# Mutating a nanobody against a nucleoside 2-deoxyribosyltransferase

Target, a nucleoside 2-deoxyribosyltransferase protein: MTRLRIYTASKLHHAELWRQLRQDWPEFDWVSRWPTEHCGNIPDSDTFARWFWMQDIEDVSRCDVCVVFAVGDDHLRGALIEVGAAIALHKTVIVLGQHEDYGTWQWHSSVRRVRDLDELRTTLNLLAKHGVRGFAA

Starting nanobody: EVQLVESGGGVVQPGGSLRLSCVASRITKPLQVMAWYRQTPGNQRDWLATIYIKGSSSYADSVKGRFTVSRDNAKNTVYLQMNSLRPEDTALYYCRDELRGYWGQGTLVTVSS

Folding the sequences together gives this model.
């Protein structure tokens, strides 16, 4: 509760970025769970996928801020659903990176863009200090 | 604007090795997240590897174990060491500044007997 709660959305292969930031930026509460973790005895992938998606959306609902990492020509499908959930739940969304073809959702008043990791950390710390409501105005 | 220039491409036999370099100029801040891609004619660019600020990296399954990305921050340079090259590795290789969106012009790698 005292640390800003961050949900991270990206392609799975960018998980290394989030692992590094958790170590380097301990002032934040990184609430997103790793997508590679398997539920124990799940007999089929559809059942596992259903449970995993329920947990991901729960984690979005618990966050203060959703950070989406969108780079290159990443085909963001699941991550955009998480962004949509964050917007609907009135969370602040921060876009990190340069994607060549963004949709118009980035113009929603809850969505911010940052240019690099330094600006990301500064923005997150401002949100932690002043609250997401005060920053978004 | 950041300028990225790749080099080190060439012709090599199957099983051979090459080291690609990507030198950045016109930068005002240190490089952060850098990546390598490749492209064959008629196809979209394929992601190969990403190197993060402290030198950790991630790889596409197709190159894992054969390619190694590394960086030299003093020279604003990123490298791609390519080992055990196969004919299907023949492509134009690009580096990219992932956060700022800058691409290099590419360097050609041809793997042929």
């Amino acid at each position: 509760m005292t640390r800003l709660r961050i949900y991270t959305a990206s392609k799975l292969h960018h998980a290394e970025l989030w692992r590094q930031l958790r170590q380097d930026w301990p002032e934040f509460d990184w609430v997103s769970r790793w997508p590679t973790e398997h539920c124990g005895n799940i007999p089929d992938s559809d059942t596992f996928a259903r449970w995993f998606w329920m947990q991901d959306i729960e984690d979005v609902s618990r966050c203060d801020v959703c950070v989406v990492f969108a780079v290159g020509d990443d085909h963001l499908r699941g991550a955009l659903i998480e962004v949509g959930a964050a917007i609907a739940l009135h969370k602040t969304v921060i876009v990190l990176g340069q994607h060549e073809d963004y949709g118009t959702w980035q113009w929603h008043s809850s969505v911010r863009r940052v240019r690099d990791l330094d600006e990301l950390r500064t923005t997150l710390n401002l949100l932690a200090k002043h609250g997401v409501r005060g920053f978004a105005a | 604007e950041v300028q990225l220039v790749e080099s080190g491409g060439g012709v090599v036999q199957p099983g051979g090795s090459l080291r690609l370099s990507c030198v950045a100029s016109r930068i005002t801040k240190p490089l952060q997240v850098m990546a390598w891609y490749r492209q064959t004619p008629g196809n979209q660019r394929d992601w190969l590897a990403t190197i993060y600020i402290k030198g950790s990296s991630s790889y596409a399954d197709s190159v894992k174990g054969r390619f190694t990305v590394s960086r030299d921050n003093a020279k604003n340079t990123v490298y791609l060491q390519m080992n055990s090259l196969r004919p299907e590795d023949t492509a134009l290789y690009y580096c990219r500044d992932e956060l700022r969106g800058y691409w290099g012009q590419g360097t050609l790698v041809t793997v042929s007997s």

The target's site spans a helical face from Glu16 to Asp24, the nearby His13 and His14, and a patch including Phe69, Val71, Leu96 and Asp116 to Asp118. The binder's CDR2 loop meets the helix and histidines, while CDR1 and CDR3 reach the patch. Numbering runs sequentially along each chain, without an antibody scheme.

All structures and outcomes here are computed, and none has been tested experimentally. Each design mutates the reference, meaning the best binder so far.

## Design 1: I53Y

Problem: In predicted binding, is I53Y an improvement or a regression over the starting reference?

Solution: An improvement. In CDR2, Ile53 rests only against target Leu117. Tyrosine keeps that contact, adds Leu17, Gln20 and Leu21, and hydrogen-bonds to Asp24 and the Gln20 backbone. A ring with a polar tip seems to suit this partly greasy, partly polar surface. I53Y enters the reference.

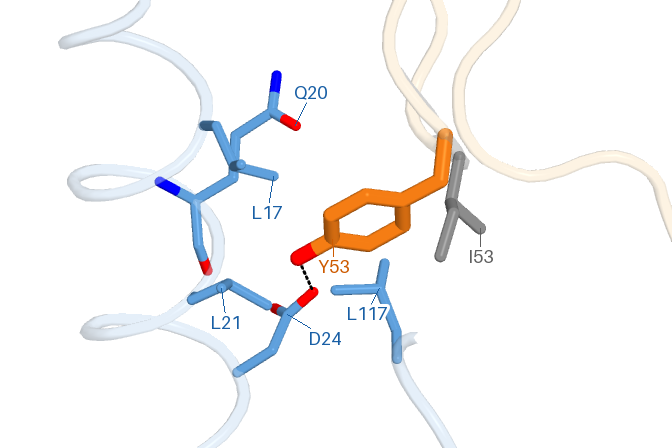
I53Y, with the old side chain gray, the new one orange, and target Leu17, Gln20, Leu21, Asp24 and Leu117 blue. In every panel, a dashed line is a polar contact in that particular model; the discussion ignores those that don't recur across predictions.

## Design 2: Y53L

Problem: Tag the predicted binding of Y53L as better, worse or tied.

Solution: Worse. Leucine touches only target Leu117, giving up tyrosine's packing and hydrogen bonds along the helix. Like isoleucine, it probably lacks the necessary reach and polar tip. Tyr53 stays.

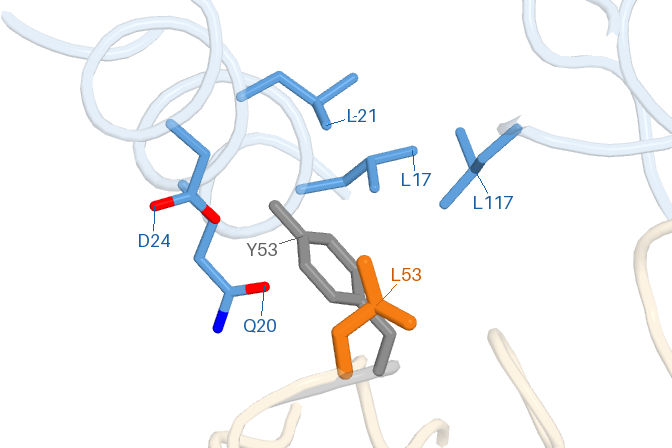
Y53L with target Leu17, Gln20, Leu21, Asp24 and Leu117.

## Design 3: S56Y

Problem: Does S56Y improve the modelled fit to the target?

Solution: No, predicted binding is about unchanged. Ser56 in CDR2 lies against target Glu16 and hydrogen-bonds to Gln20. Tyrosine packs against both but loses the bond, apparently an even trade. Ser56 stays.

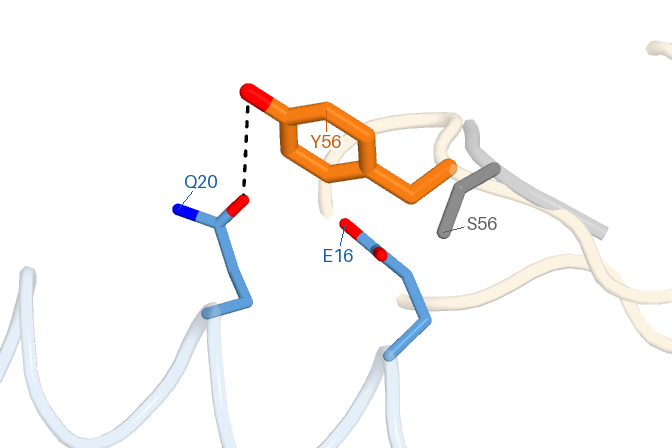
S56Y with target Glu16 and Gln20.

## Design 4: V33Q

Problem: Does V33Q give better predicted affinity than the reference?

Solution: No, much poorer. Val33 in CDR1 only grazes target Phe69. Glutamine packs against it, but may pay for burying a polar amide beside that ring. Elsewhere, binder Arg96 loses its salt bridge to target Glu100, and binder Glu98 its backbone bond to target Gln98. The mutation is dropped.

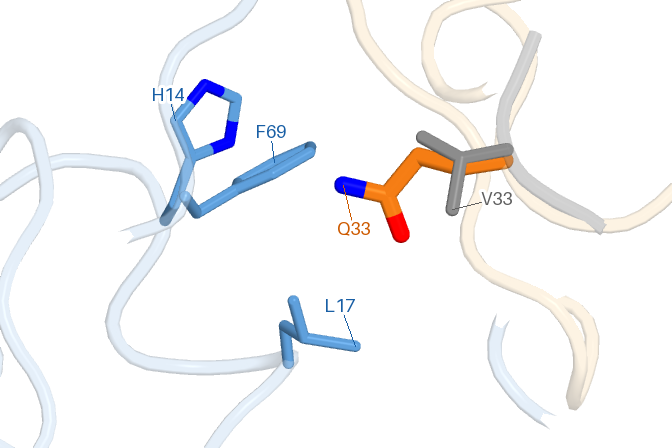
V33Q with target His14, Leu17 and Phe69.

## Design 5: E98G

Problem: Is E98G expected to improve on the reference's binding or to regress?

Solution: It regresses. Glu98 in CDR3 packs against target Val71 and shares a backbone hydrogen bond with target Gln98. Glycine merely brushes Phe69, Ala70 and Val71, and the backbone bond passes to binder Leu99. Lost packing and a looser loop are plausible causes. Glu98 stays.

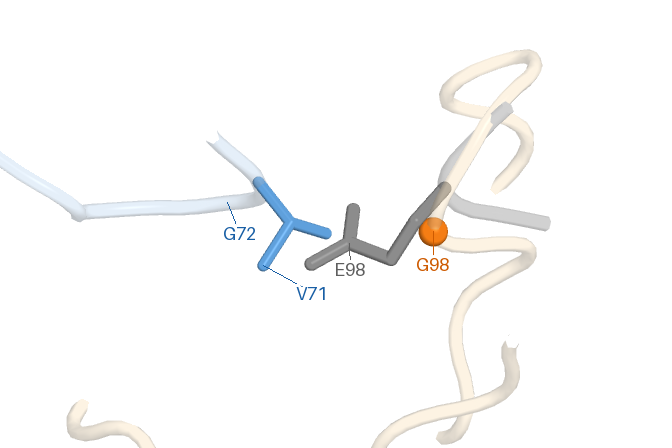
E98G with target Val71 and Gly72.

## Design 6: Y52Q

Problem: Is Y52Q better, worse or tied in predicted binding?

Solution: Worse. Tyr52 in CDR2 lies against target His14, Glu16 and Leu17, hydrogen-bonding to His14 and the His13 backbone. Glutamine keeps only Leu17. Binder Arg96 trades its earlier bonds for salt bridges to target Asp73 and Asp74, which apparently cannot make up for the ring. Tyr52 stays.

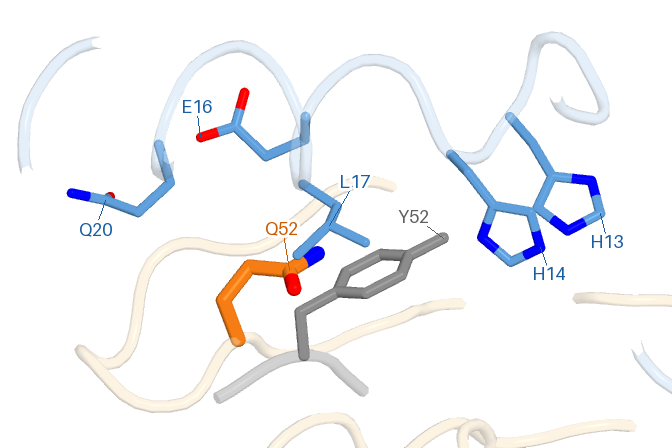
Y52Q with target His13, His14, Glu16, Leu17 and Gln20.

## Design 7: K54R

Problem: Does K54R make the modelled interface more complementary?

Solution: No, predicted binding holds roughly level. Both side chains at this CDR2 position form a salt bridge with target Asp24. Arginine adds packing on Gln20 and a hydrogen bond to Gln23 without clear benefit, suggesting that the shared charge matters more. Lys54 stays.

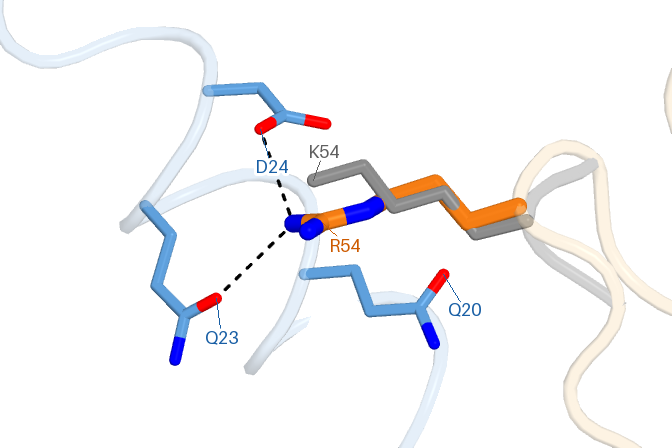
K54R with target Gln20, Gln23 and Asp24.

## Design 8: E98M

Problem: Is the computed affinity of E98M higher than the reference's?

Solution: No, lower. Methionine preserves the packing on target Val71 but, like glycine, loses the backbone bond to target Gln98. Binder Thr50 and Tyr52 again lose their packing on target His14. Touching Val71 thus seems insufficient, and glutamate may help position the loop. Glu98 stays.

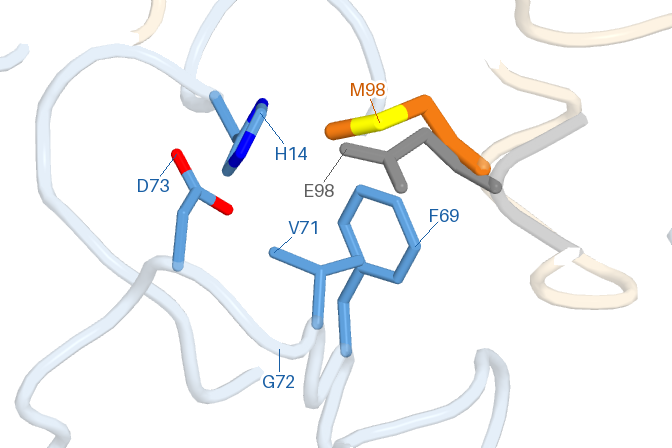
E98M with target His14, Phe69, Val71, Gly72 and Asp73.

## Design 9: Q32L

Problem: For predicted binding, is Q32L a step forward or back?

Solution: A large step back. Gln32 in CDR1 packs against target Leu117 and hydrogen-bonds to its backbone and to Asp118. The leucine variant cannot be placed with confidence, so its contacts are unknown. Leucine's side chain cannot form hydrogen bonds, a likely reason. Gln32 stays.

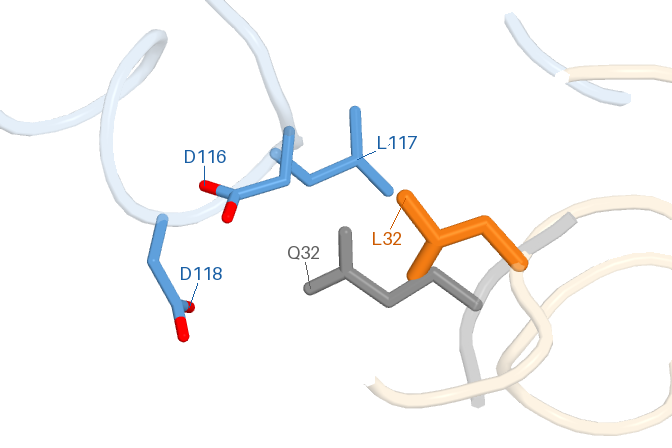
Q32L with target Asp116, Leu117 and Asp118.

## Design 10: S58R

Problem: Which tag fits the predicted binding of S58R: better, worse or tie?

Solution: Better. Ser58 in CDR2 simply touches target His13. Arginine keeps that contact, hydrogen-bonds to it, and forms salt bridges with Asp73 and Asp74. Binder framework residue Trp47 also switches from target His13 to Gly72 and Asp73. A long, positive side chain appears well matched to this acidic loop. S58R joins I53Y in the reference.

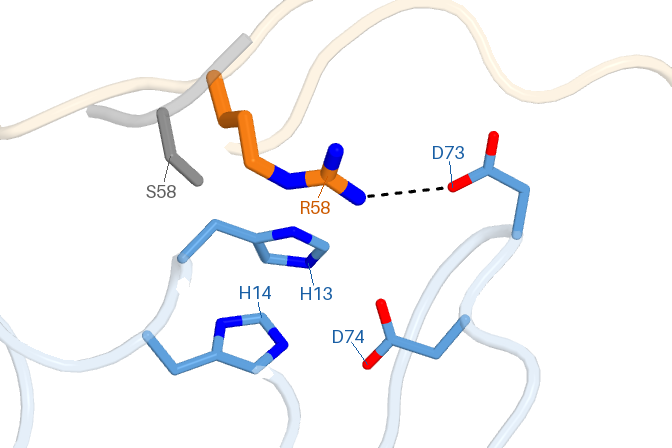
S58R with target His13, His14, Asp73 and Asp74.

## Design 11: L99W

Problem: Does L99W improve complementarity in the model?

Solution: No, predicted binding worsens sharply. Leu99 in CDR3 nestles among target Phe69, Leu96, Asp116 and Leu117. With tryptophan, no reliable binding arrangement emerges. It is also hydrophobic, so its bulk is the probable obstacle. Leu99 stays.

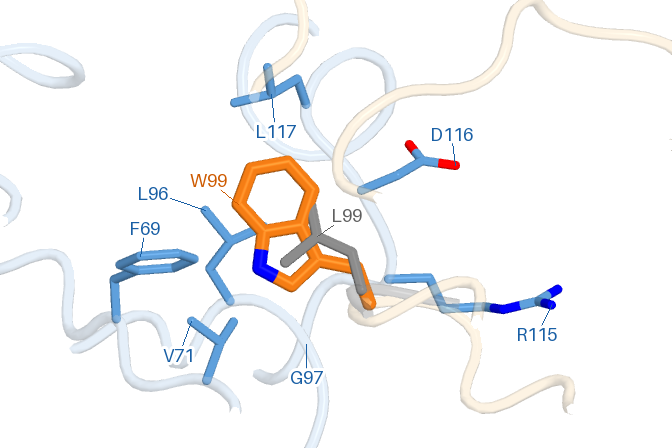
L99W with target Phe69, Val71, Leu96, Asp116 and Leu117.

## Design 12: L99K

Problem: Does L99K raise predicted affinity above the reference's?

Solution: No, it lowers it greatly, and the placement is again uncertain. Although target Asp116 is close, lysine would put a charge among Phe69, Leu96 and Leu117. Together with L99W, this suggests a pocket selective for both size and hydrophobicity. The reference stands.

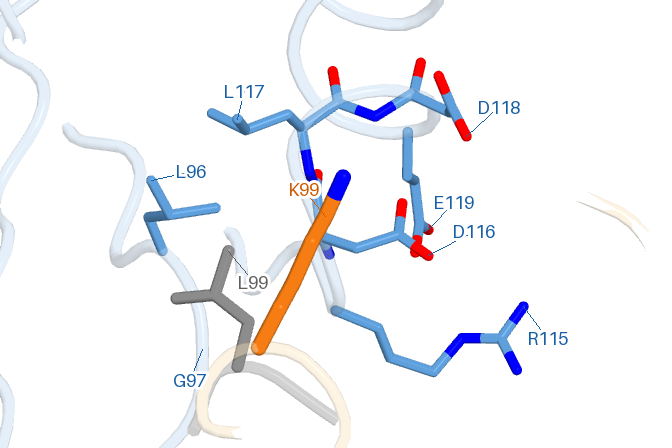
L99K, laid onto the earlier design's pose, with target Leu96, Arg115, Asp116, Leu117 and Asp118.

## Design 13: Y52L

Problem: In computed binding, is Y52L an improvement or a regression?

Solution: A large regression. Leucine touches target Glu16, Leu17 and Gln20 but loses tyrosine's packing and hydrogen bond with His14. The binder shifts, its Trp47 leaving target Gly72 and Asp73, and its Tyr53 leaving target Leu17. Glutamine also loses His14, so tyrosine's hold there probably anchors CDR2. Tyr52 stays.

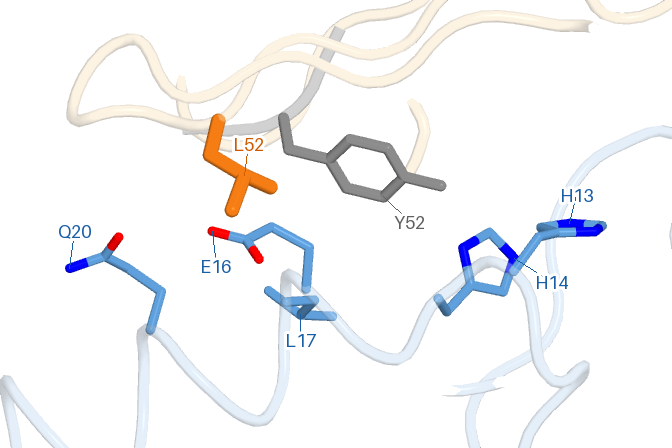
Y52L with target His13, His14, Glu16, Leu17 and Gln20.

## Design 14: V33I

Problem: Tag V33I for predicted binding: better, worse or tie.

Solution: Better. Val33 makes no consistent target contact in this reference, whereas isoleucine, one carbon larger, packs against target Phe69. Glutamine reaches that ring too, so the benefit likely depends on a nonpolar contact. V33I enters the reference.

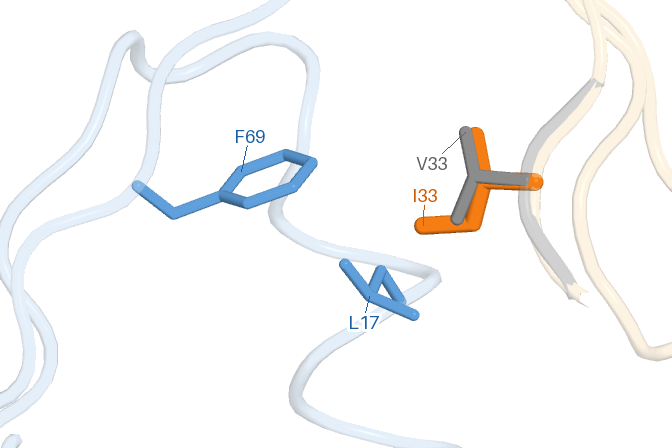
V33I with target Leu17 and Phe69.

## Design 15: S57T

Problem: Does S57T improve the computed fit at the interface?

Solution: No, predicted binding is about the same. Neither serine nor threonine at this CDR2 position contacts the target consistently, so the extra methyl group presumably has nothing to engage. Ser57 stays.

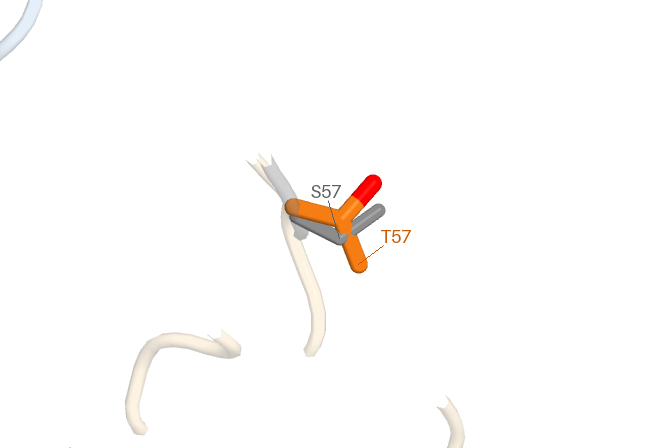
S57T, with no target residue near enough to draw.

## The resulting nanobody

The best design combines I53Y, S58R and V33I. It is predicted to bind far better than the start, with a confidently modelled interface.

Final sequence: EVQLVESGGGVVQPGGSLRLSCVASRITKPLQIMAWYRQTPGNQRDWLATIYYKGSSRYADSVKGRFTVSRDNAKNTVYLQMNSLRPEDTALYYCRDELRGYWGQGTLVTVSS

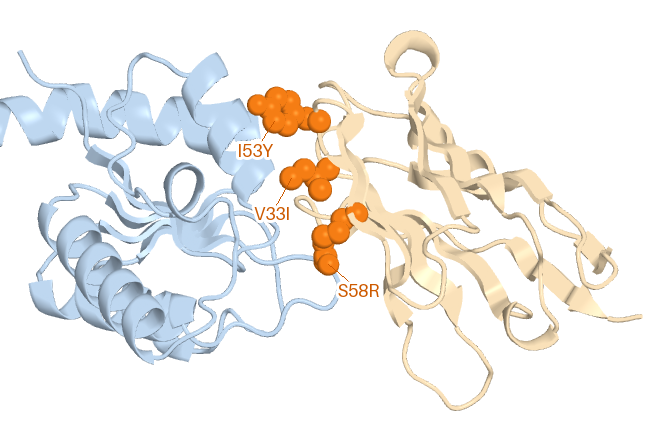
The whole final complex, target pale blue and binder pale orange, with side chains that differ from the start as orange spheres.

## What this target wants

The predictions favor tyrosines at binder positions 52 and 53, the first holding target His14 and Leu17, the second bridging the helix and Leu117. Around target Phe69 they favor well-sized aliphatic side chains, namely binder Ile33 and Leu99. They also favor binder Gln32, which hydrogen-bonds to target Leu117 and Asp118, and binder Glu98, which in the final model meets target Val71 and the Gly72 backbone.

Positive charges suit the acidic rim, with arginine at binder position 58 for target Asp73 and Asp74, and lysine or arginine at 54 for Asp24. Binder Lys29 and Arg100 pair with target Asp118 and Asp116 in the final model, though neither is tested by mutation. Binder positions 56 and 57 tolerate the substitutions tried.

The predictions disfavor replacing either tyrosine with a smaller side chain, a polar amide at binder position 33, leucine at 32, glycine or methionine at 98, and extra bulk or positive charge at 99.